Q: Which surface does this antibody Fv cover on its target, a type II toxin-antitoxin system RelE/ParE family toxin from Flavobacteriales?

Target: MDYKISREAQNDMEHIWLYTLKTWSAKQADLYYNLLIDAIEDLAQNPTQGIDYSRVREGYYKAKMKSHFIFYRIKEDENCIEIIRILHQQMDIDTHLRSE

Starting design: VH: EVQLVESGGGLVQPGGSLRLSCAASGFTFSYATMHWVRQAPGKGLEWVASINLSSGSTYYADSVKGRFTISADTSKNTAYLQMNSLRAEDTAVYYCARDPPVAIDYWGQGTLVTVSS VL: DIQMTQSPSSLSASVGDRVTITCRASQRRDLSFDIAWYQQKPGKAPKLLIYSYKRLGSGVPSRFSGSRSGTDFTLTISSLQPEDFATYYCQQESIDNLYTFGQGTKVEIK

Predicted structure:
């Protein structure tokens, strides 16, 4: 499948990159960003490998990459996945998903 | 230069206690996750515990849960493994390792713990 | 519980051989994309070879590569060198932040 990154997920990725830059280095920030892209590409190729998160948000899946959860939907009619949010595992997930 | 130096290993009797230290330098310690990984003589690697220093979250392998405690003192750039109720099967070289946001990328030299009568 | 099963447990190979080591996760849905490979020589600490199942660690020669097919992860050495005789471990992080190593694969001189 193809993938789409929502505006909110794109902002999430930018904030993660900036945080990693401030706390570690530009090199680490780029490496971590590449890990997120690798995970998104792998999810697009095998969309059901994520955990069904419908109990909390109908139609959502989640997958973990290091310290972050990737939340996505499978858009069967468009043959793509949509990346909704990328949230740190320590965050209040319900609150941040509601603000999408 | 990144350095991780383990200390505190030695000979201890079953049921005894030991505290391992891992002195870190060459990176921002307070943003890392630190791990303890052990290797029994002639055996493979076994993950023991980790601490995320930015959040304070700790995680343990089932084999050590309730007996071992991982902690850190960020003012001393040092991680610790308190080992209580030691058993013969805890005999191993104990490595500390750092986990920046990408992967475990640096390991110390290890310290030997021997649990024997 | 995630279990990482490596195969083979050991192998003998000659310099120049293509070597393949496989690591299988026990569950498809225990989904850290954070599979790593480590090399360990006797009396030494492990050294990172591969992270994110396919990306080379710092200073790692390009003869090493990693790939994935479902829950099967593969480390390949395209042309084995004398310094590559070692024990290799795969490693996964679970969704619950627990770490698991494979049992190891010893690569020996034929």
């Amino acid at each position: 499948m193809d993938y789409k990154i929502s505006r909110e997920a794109q902002n999430d990725m930018e904030h993660i990159w900036l945080y990693t830059l401030k706390t570690w280095s530009a090199k680490q920030a780029d490496l971590y960003y590449n890990l997120l892209i690798d995970a998104i590409e792998d999810l697009a190729q095998n969309p059901t490998q994520g955990i069904d998160y419908s109990r909390v948000r109908e139609g959502y899946y989640k997958a973990k990459m290091k310290s972050h959860f990737i939340f996505y939907r499978i858009k069967e009619d468009e043959n793509c996945i949509e990346i909704i949010r990328i949230l740190h595992q320590q965050m209040d997930i319900d609150t941040h998903l509601r603000s999408e | 230069e990144v350095q991780l130096v383990e200390s505190g290993g030695g000979l201890v009797q079953p049921g005894g206690s030991l505290r391992l230290s891992c002195a870190a330098s060459g990176f921002t310690f307070s943003y890392a996750t630190m791990h303890w990984v052990r290797q029994a003589p002639g055996k493979g690697l076994e993950w023991v515990a980790s601490i995320n220093l930015s959040s304070g979250s700790t995680y343990y392998a089932d084999s050590v849960k309730g007996r071992f405690t991982i902690s850190a003192d960020t003012s001393k750039n040092t991680a610790y493994l308190q080992m209580n109720s030691l058993r013969a099967e805890d005999t191993a070289v104990y490595y500390c390792a750092r986990d920046p946001p990408v992967a475990i990328d640096y390991w110390g030299q290890g310290t030997l713990v021997t649990v024997s009568s | 519980d995630i279990q990482m099963t490596q195969s083979p447990s050991s192998l003998s190979a000659s310099v120049g051989d293509r070597v393949t080591i496989t690591c299988r996760a026990s569950q498809r849905r225990d989904l850290s994309f954070d599979i790593a490979w480590y090399q360990q020589k006797p009396g030494k600490a492990p050294k990172l070879l591969i992270y994110s199942y396919k990306r080379l660690g710092s200073g790692v020669p390009s003869r090493f590569s990693g790939s994935r097919s479902g829950t099967d992860f593969t480390l390949t050495i395209s042309s084995l060198q004398p310094e590559d005789f070692a024990t290799y471990y795969c490693q996964q992080e679970s969704i619950d932040n627990l770490y698991t190593f494979g049992q190891g694969t010893k690569v020996e001189i034929k």

A: It covers a helical face and the neighbouring strands and loops. VH sits against target Trp24, Leu31, Tyr32 and Leu35, while VL meets acidic Asp38 and Asp42 and basic Lys64 and Lys66. Binder residues carry a VH or VL label, unlabelled residues are the target's, and numbering is sequential along each chain. All structures and binding effects here are computed predictions, not laboratory measurements.

Q: What are VH P101Y, VL R29F and VL Y51S likely to do to binding?

A: Likely diminish it, so the start remains the reference, meaning the best design so far. In CDR-H3, VH Tyr101 reaches Thr20 and Gln28 but gives up the proline's contact with Trp24. VL Ser51 loses the tyrosine's packing on Leu35, and VL position 29 only grazes the target either way. Lost hydrophobic contact is a plausible cause.

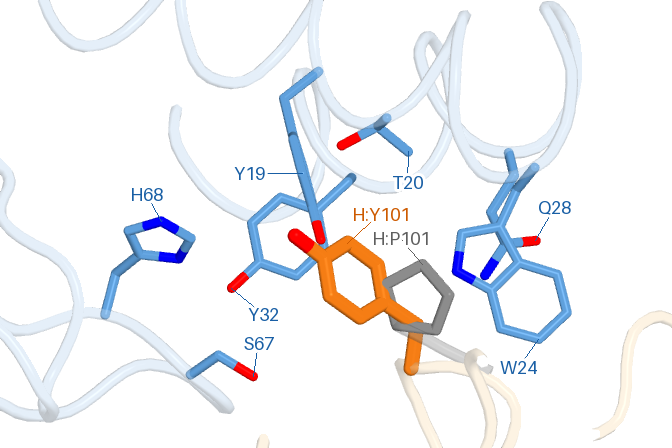
VH P101Y near target Thr20, Trp24, Gln28 and Tyr32, with the old side chain gray, the new one orange and target residues blue. Dashes in these pictures mark polar contacts in a single prediction; the text follows the consensus of the predictions, so the two can differ.

Q: Comment on whether VH P100L with VL R28Y and VL F33I favours or disfavours binding.

A: It favours predicted binding and becomes the reference. VH Leu100 keeps Trp24 and adds Gln28. In CDR-L1, VL Tyr28 hydrogen-bonds to Asn46 and rests against Gln49, both of which the arginine only brushes. VL Ile33 trades Leu43 and Gln49 for Asp38. No single mutation can take the credit.

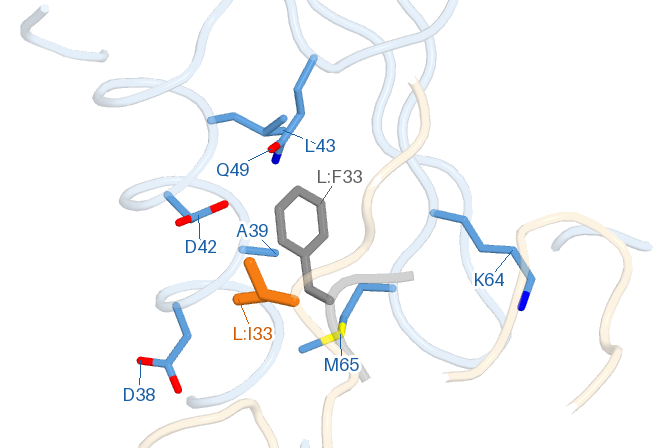
VL F33I among target Asp38, Ala39, Asp42 and Met65.

Q: Are VH S55Q, VH P101Y and VL R29S expected to be affinity-enhancing or affinity-reducing?

A: Expected to be neither, so the reference stays. VH Gln55 in CDR-H2 gains a hydrogen bond to Gln89, and VH Tyr101 this time retains both Trp24 and Tyr32. VL Ser29 drops the arginine's bond to the Thr48 backbone, and the salt bridge from VH Asp99 to Lys66 disappears. Gains and losses may cancel.

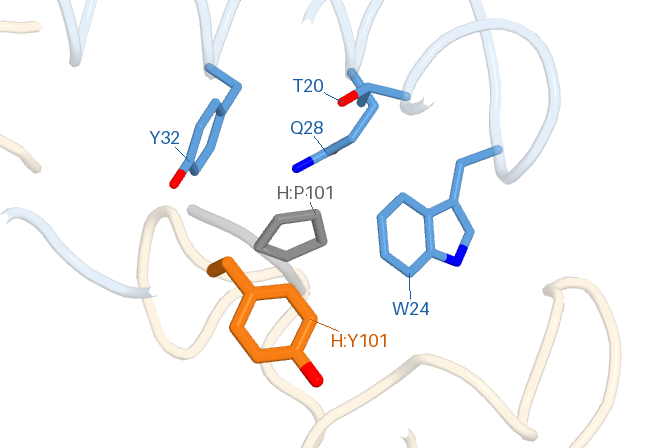
VH P101Y beside target Trp24 and Tyr32.

Q: I'm worried VL I33E and VL S58K might wreck binding. Should I be?

A: Binding is predicted to worsen, so neither is kept. VL Glu33 retains Ala39 but loses the isoleucine's packing on Asp38, Asp42 and Met65. Its negative charge lies close to Asp42, which probably repels it. VL position 58 makes no lasting contact before or after.

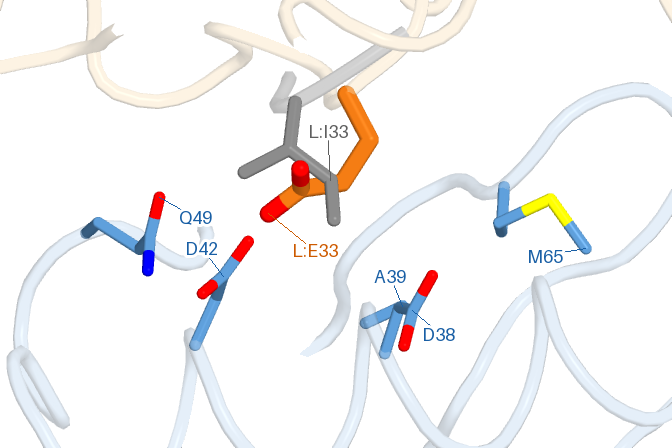
VL I33E near target Asp38, Ala39 and Asp42.

Q: Describe the change in predicted affinity resulting from VH L100T and VL Y28R.

A: Predicted affinity rises, making this the reference. VH Thr100 holds Trp24 but releases Gln28, and restoring VL Arg28 gives up the Asn46 hydrogen bond. Elsewhere, VH Pro101 gains Thr20 and VL Ser52 gains Leu35. The mutated residues' own contacts don't explain the improvement, though their neighbours may fit better.

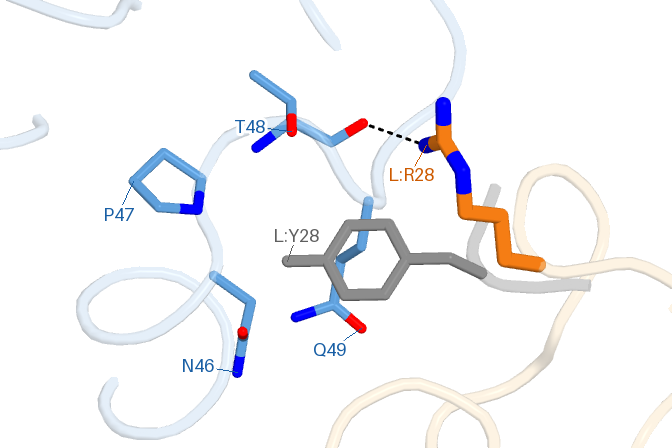
VL Y28R beside target Asn46 and Gln49.

Q: What are VH A32I and VH P101R likely to do to binding?

A: Likely diminish it greatly, and the reference stands. VH Ile32 touches Trp24 as the alanine does, but VH Arg101 loses Thr20 and Trp24, keeping only Tyr32. VH Thr100 also leaves Trp24, and VH Asp99 loses Lys66. A long, charged side chain may sit poorly in this aromatic patch.

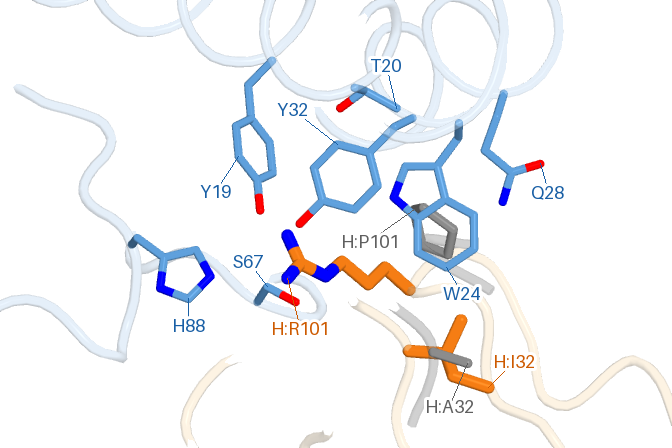
VH P101R and VH A32I near target Thr20, Trp24 and Tyr32.

Q: Do VH D99Q and VH T100F favour or disfavour binding?

A: They strongly disfavour predicted binding and are dropped. Neutral VH Gln99 cannot replace the aspartate's salt bridge to Lys66. VH Phe100 still meets Trp24, but VH Ala32 loses that residue and VH Pro101 loses Thr20 and Tyr32. The missing charge, the added bulk or both could be responsible.

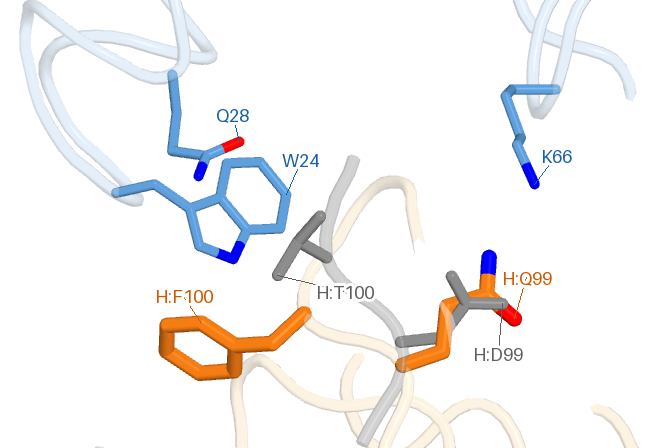
VH T100F and VH D99Q with target Trp24, Gln28 and Lys66.

Q: Are VH Y31V and VH P101G expected to enhance or reduce affinity?

A: Expected to reduce it, leaving the reference unchanged. VH Val31 preserves the tyrosine's contacts with Thr23 and Trp24. VH Gly101 has no side chain to fill the proline's place against Thr20, Trp24 and Tyr32, and its flexibility may loosen the loop. The VH Asp99 salt bridge goes too.

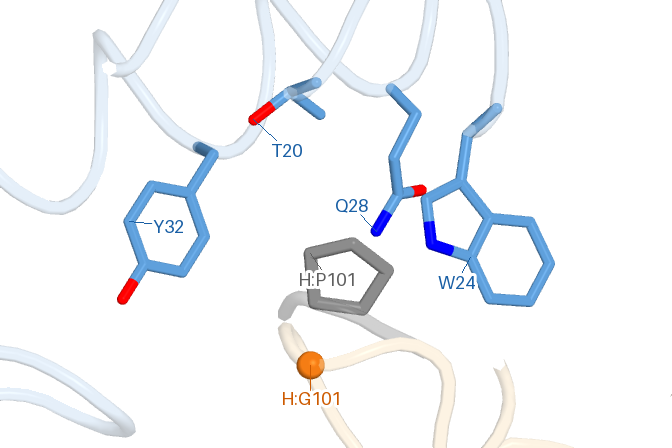
VH P101G facing target Thr20, Trp24 and Tyr32.

Q: Should I worry that VH V102W, VL I33W and VL I95M might wreck binding?

A: Yes, binding is predicted to worsen sharply, so none carries forward. VH Trp102 keeps Leu31 and reaches Gln28 but loses the valine's hold on Tyr32 and Leu35. VL Trp33 spreads over more of the target and hydrogen-bonds to Asp42, while VL Met95 adds Ala63. Despite those extra contacts, the large rings may disturb the fit.

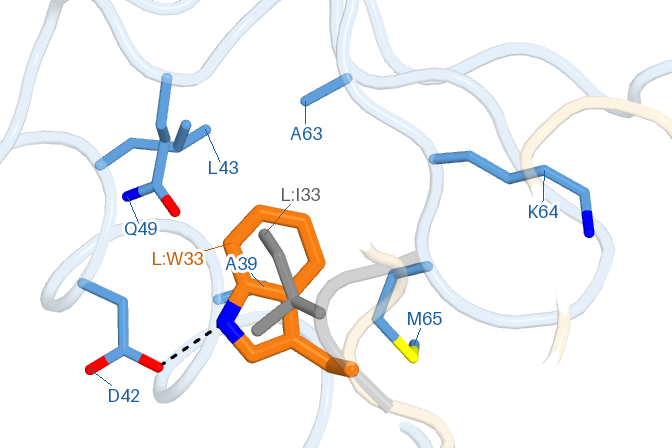
VL I33W among target Asp42, Leu43, Gln49 and Met65.

Q: How does predicted affinity change with VH T100V and VL D34L?

A: It falls steeply, and the reference holds. VH Val100 keeps Trp24 and adds Gln28, while VL Leu34 forfeits the aspartate's salt bridge to Lys66. Placing a hydrophobic group beside that lysine may be costly, although this trial doesn't isolate it.

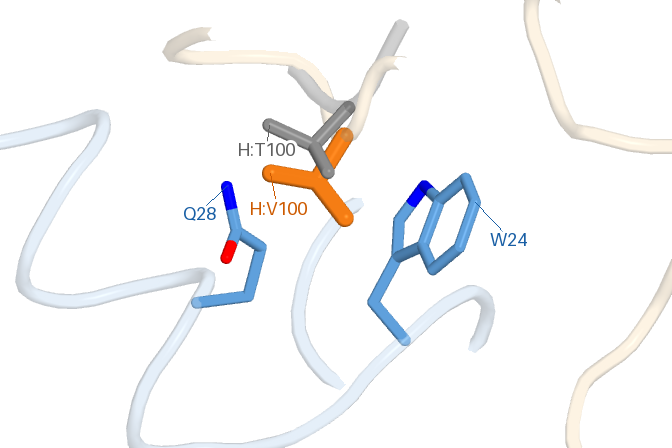
VH T100V beside target Trp24 and Gln28.

Q: What are VH P101M, VL Y51S and VL S52R likely to do to binding?

A: Likely diminish it greatly, so they are set aside. VH Met101 loses Thr20 and Trp24, and VL Ser51 again fails to reach Leu35. VL Arg52 exchanges the serine's hydrogen bond to Asp38 for a salt bridge to Asp42, which apparently cannot offset the lost packing.

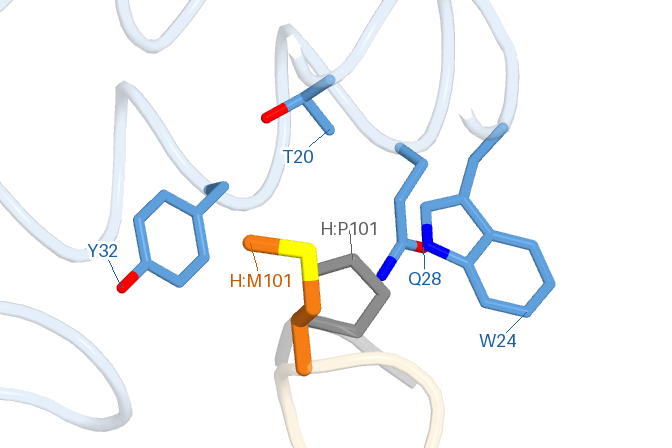
VH P101M near target Thr20, Trp24 and Tyr32.

Q: Comment on whether VH A32S with VH P101D favours or disfavours binding.

A: The pair disfavours modelled binding and isn't kept. VH Ser32 only skims Trp24, where the alanine packs. VH Asp101 hydrogen-bonds to Ser67 but leaves Thr20, Trp24 and Tyr32, and VH Asp99 loses Lys66. The new polar contact seems a poor trade for covering the aromatic rings.

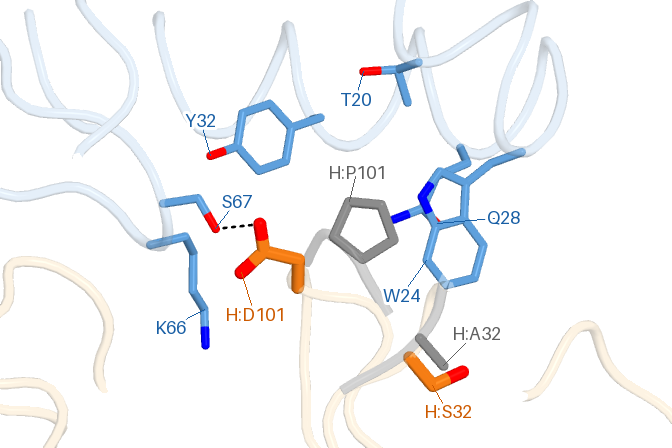
VH P101D and VH A32S with target Trp24, Tyr32 and Ser67.

Q: Are VH R98L and VL I33T expected to be affinity-enhancing or affinity-reducing?

A: Expected to be enhancing, and this becomes the reference. VH Leu98 settles against Trp24, which the arginine hardly reaches, and VH Pro101 adds Gln28, though VH Tyr31 leaves Trp24. VL Thr33 largely withdraws from Ala39, Asp42 and Met65. Leucine on the tryptophan is a plausible benefit, but the two mutations aren't tested separately.

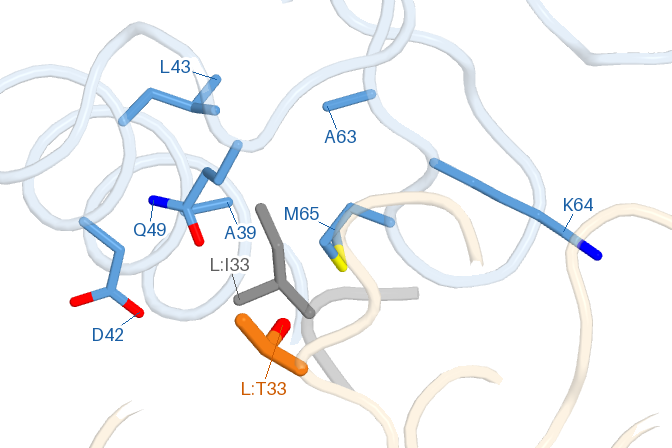
VL I33T near target Ala39, Asp42 and Met65.

Q: I'm worried VH A32S, VL D34S and VL N97D might wreck binding. Should I be?

A: No, predicted binding is about the same, so the reference stays. VH Ser32 keeps Trp24 here, while VL Ser34 loses the Lys66 salt bridge. In CDR-L3, VL Asp97 replaces hydrogen bonds to Lys64 and Gln89 with a salt bridge to Lys64, which may compensate.

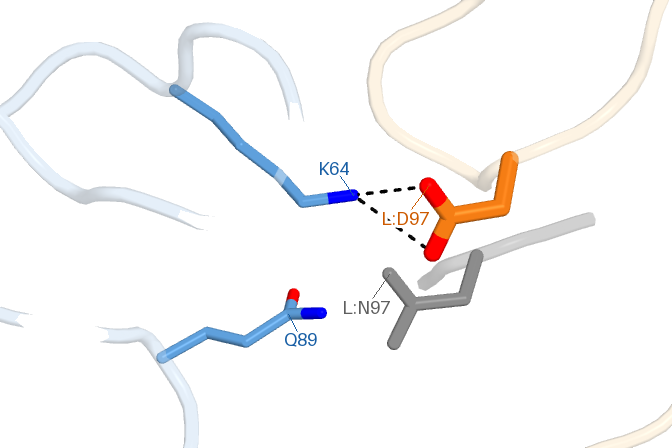
VL N97D beside target Lys64 and Gln89.

Q: Describe the change in predicted affinity from VH T100Y, VL Y51R and VL N97M.

A: Predicted affinity falls a long way, and none is retained. VH Tyr100 stays on Trp24 but may crowd out VH Leu98, which loses it. VL Arg51 contacts Leu31 instead of Leu35. VL Met97 lies against Lys64 and Gln89 without the asparagine's hydrogen bonds, and VL Ser94 loses its backbone bond to Lys64.

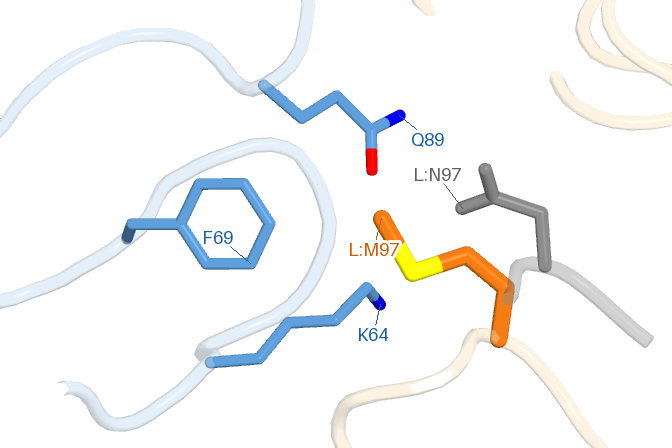
VL N97M with target Lys64, Phe69 and Gln89.

Q: What are VL Y53D, VL R55L and VL I95P likely to do to binding?

A: Likely diminish it severely, so the reference is unchanged. VL Asp53 loses the tyrosine's hydrogen bond and packing with Asp42. VL Leu55 cannot form the arginine's salt bridge to Asp38, and VL Lys54 loses its own. VL Pro95 gives up packing on Ile51, Lys64 and Phe69, plus a backbone bond to Lys64. Damage to both CDR-L2 and CDR-L3 probably contributes.

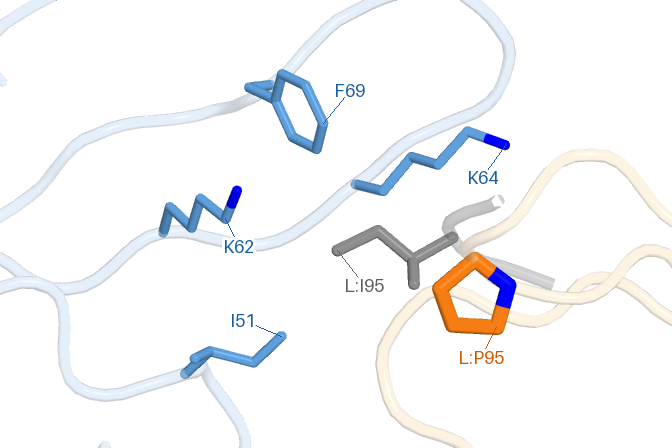
VL I95P near target Ile51, Lys64 and Phe69.

Q: Which design is best overall?

A: The one carrying VH R98L, VH P100T and VL F33T relative to the start. It is predicted to bind far better, with a confidently modelled interface.

Its sequence is: VH: EVQLVESGGGLVQPGGSLRLSCAASGFTFSYATMHWVRQAPGKGLEWVASINLSSGSTYYADSVKGRFTISADTSKNTAYLQMNSLRAEDTAVYYCALDTPVAIDYWGQGTLVTVSS VL: DIQMTQSPSSLSASVGDRVTITCRASQRRDLSTDIAWYQQKPGKAPKLLIYSYKRLGSGVPSRFSGSRSGTDFTLTISSLQPEDFATYYCQQESIDNLYTFGQGTKVEIK

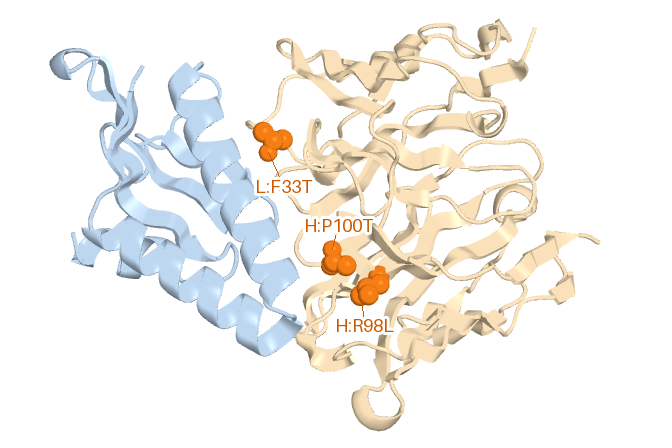
The whole final complex, with the target pale blue, the binder pale orange and side chains that differ from the start as orange spheres.

Q: What does this target want from a binder?

A: The predictions favour compact, uncharged CDR-H3 side chains on the helical patch: VH Leu98 and VH Thr100 on Trp24, VH Pro101 across Thr20, Trp24, Gln28 and Tyr32, and VH Val102 on Leu31, Tyr32 and Leu35. VL Tyr51 on Leu35 and VL Ile95 on Ile51 and Phe69 extend the hydrophobic contact, while a small threonine suffices at VL position 33.

Around that, they favour complementary polar groups. VL Lys54 and VL Arg55 pair with Asp38, VL Tyr53 with Asp42, VH Asp99 and VL Asp34 with Lys66, and VL Glu93 and VL Asn97 with Lys64. Losing a Lys66 salt bridge is sometimes tolerated when contacts appear elsewhere.

Because the mutations come in groups, the warnings are inferences. Avoid acidic residues next to Asp42, large aromatics at VH positions 100 and 102, and hydrophobic replacements for the partners of charged target residues. Keep VH Pro101, since no trial replacing it improves predicted binding and only one, with tyrosine still covering Trp24 and Tyr32, breaks even.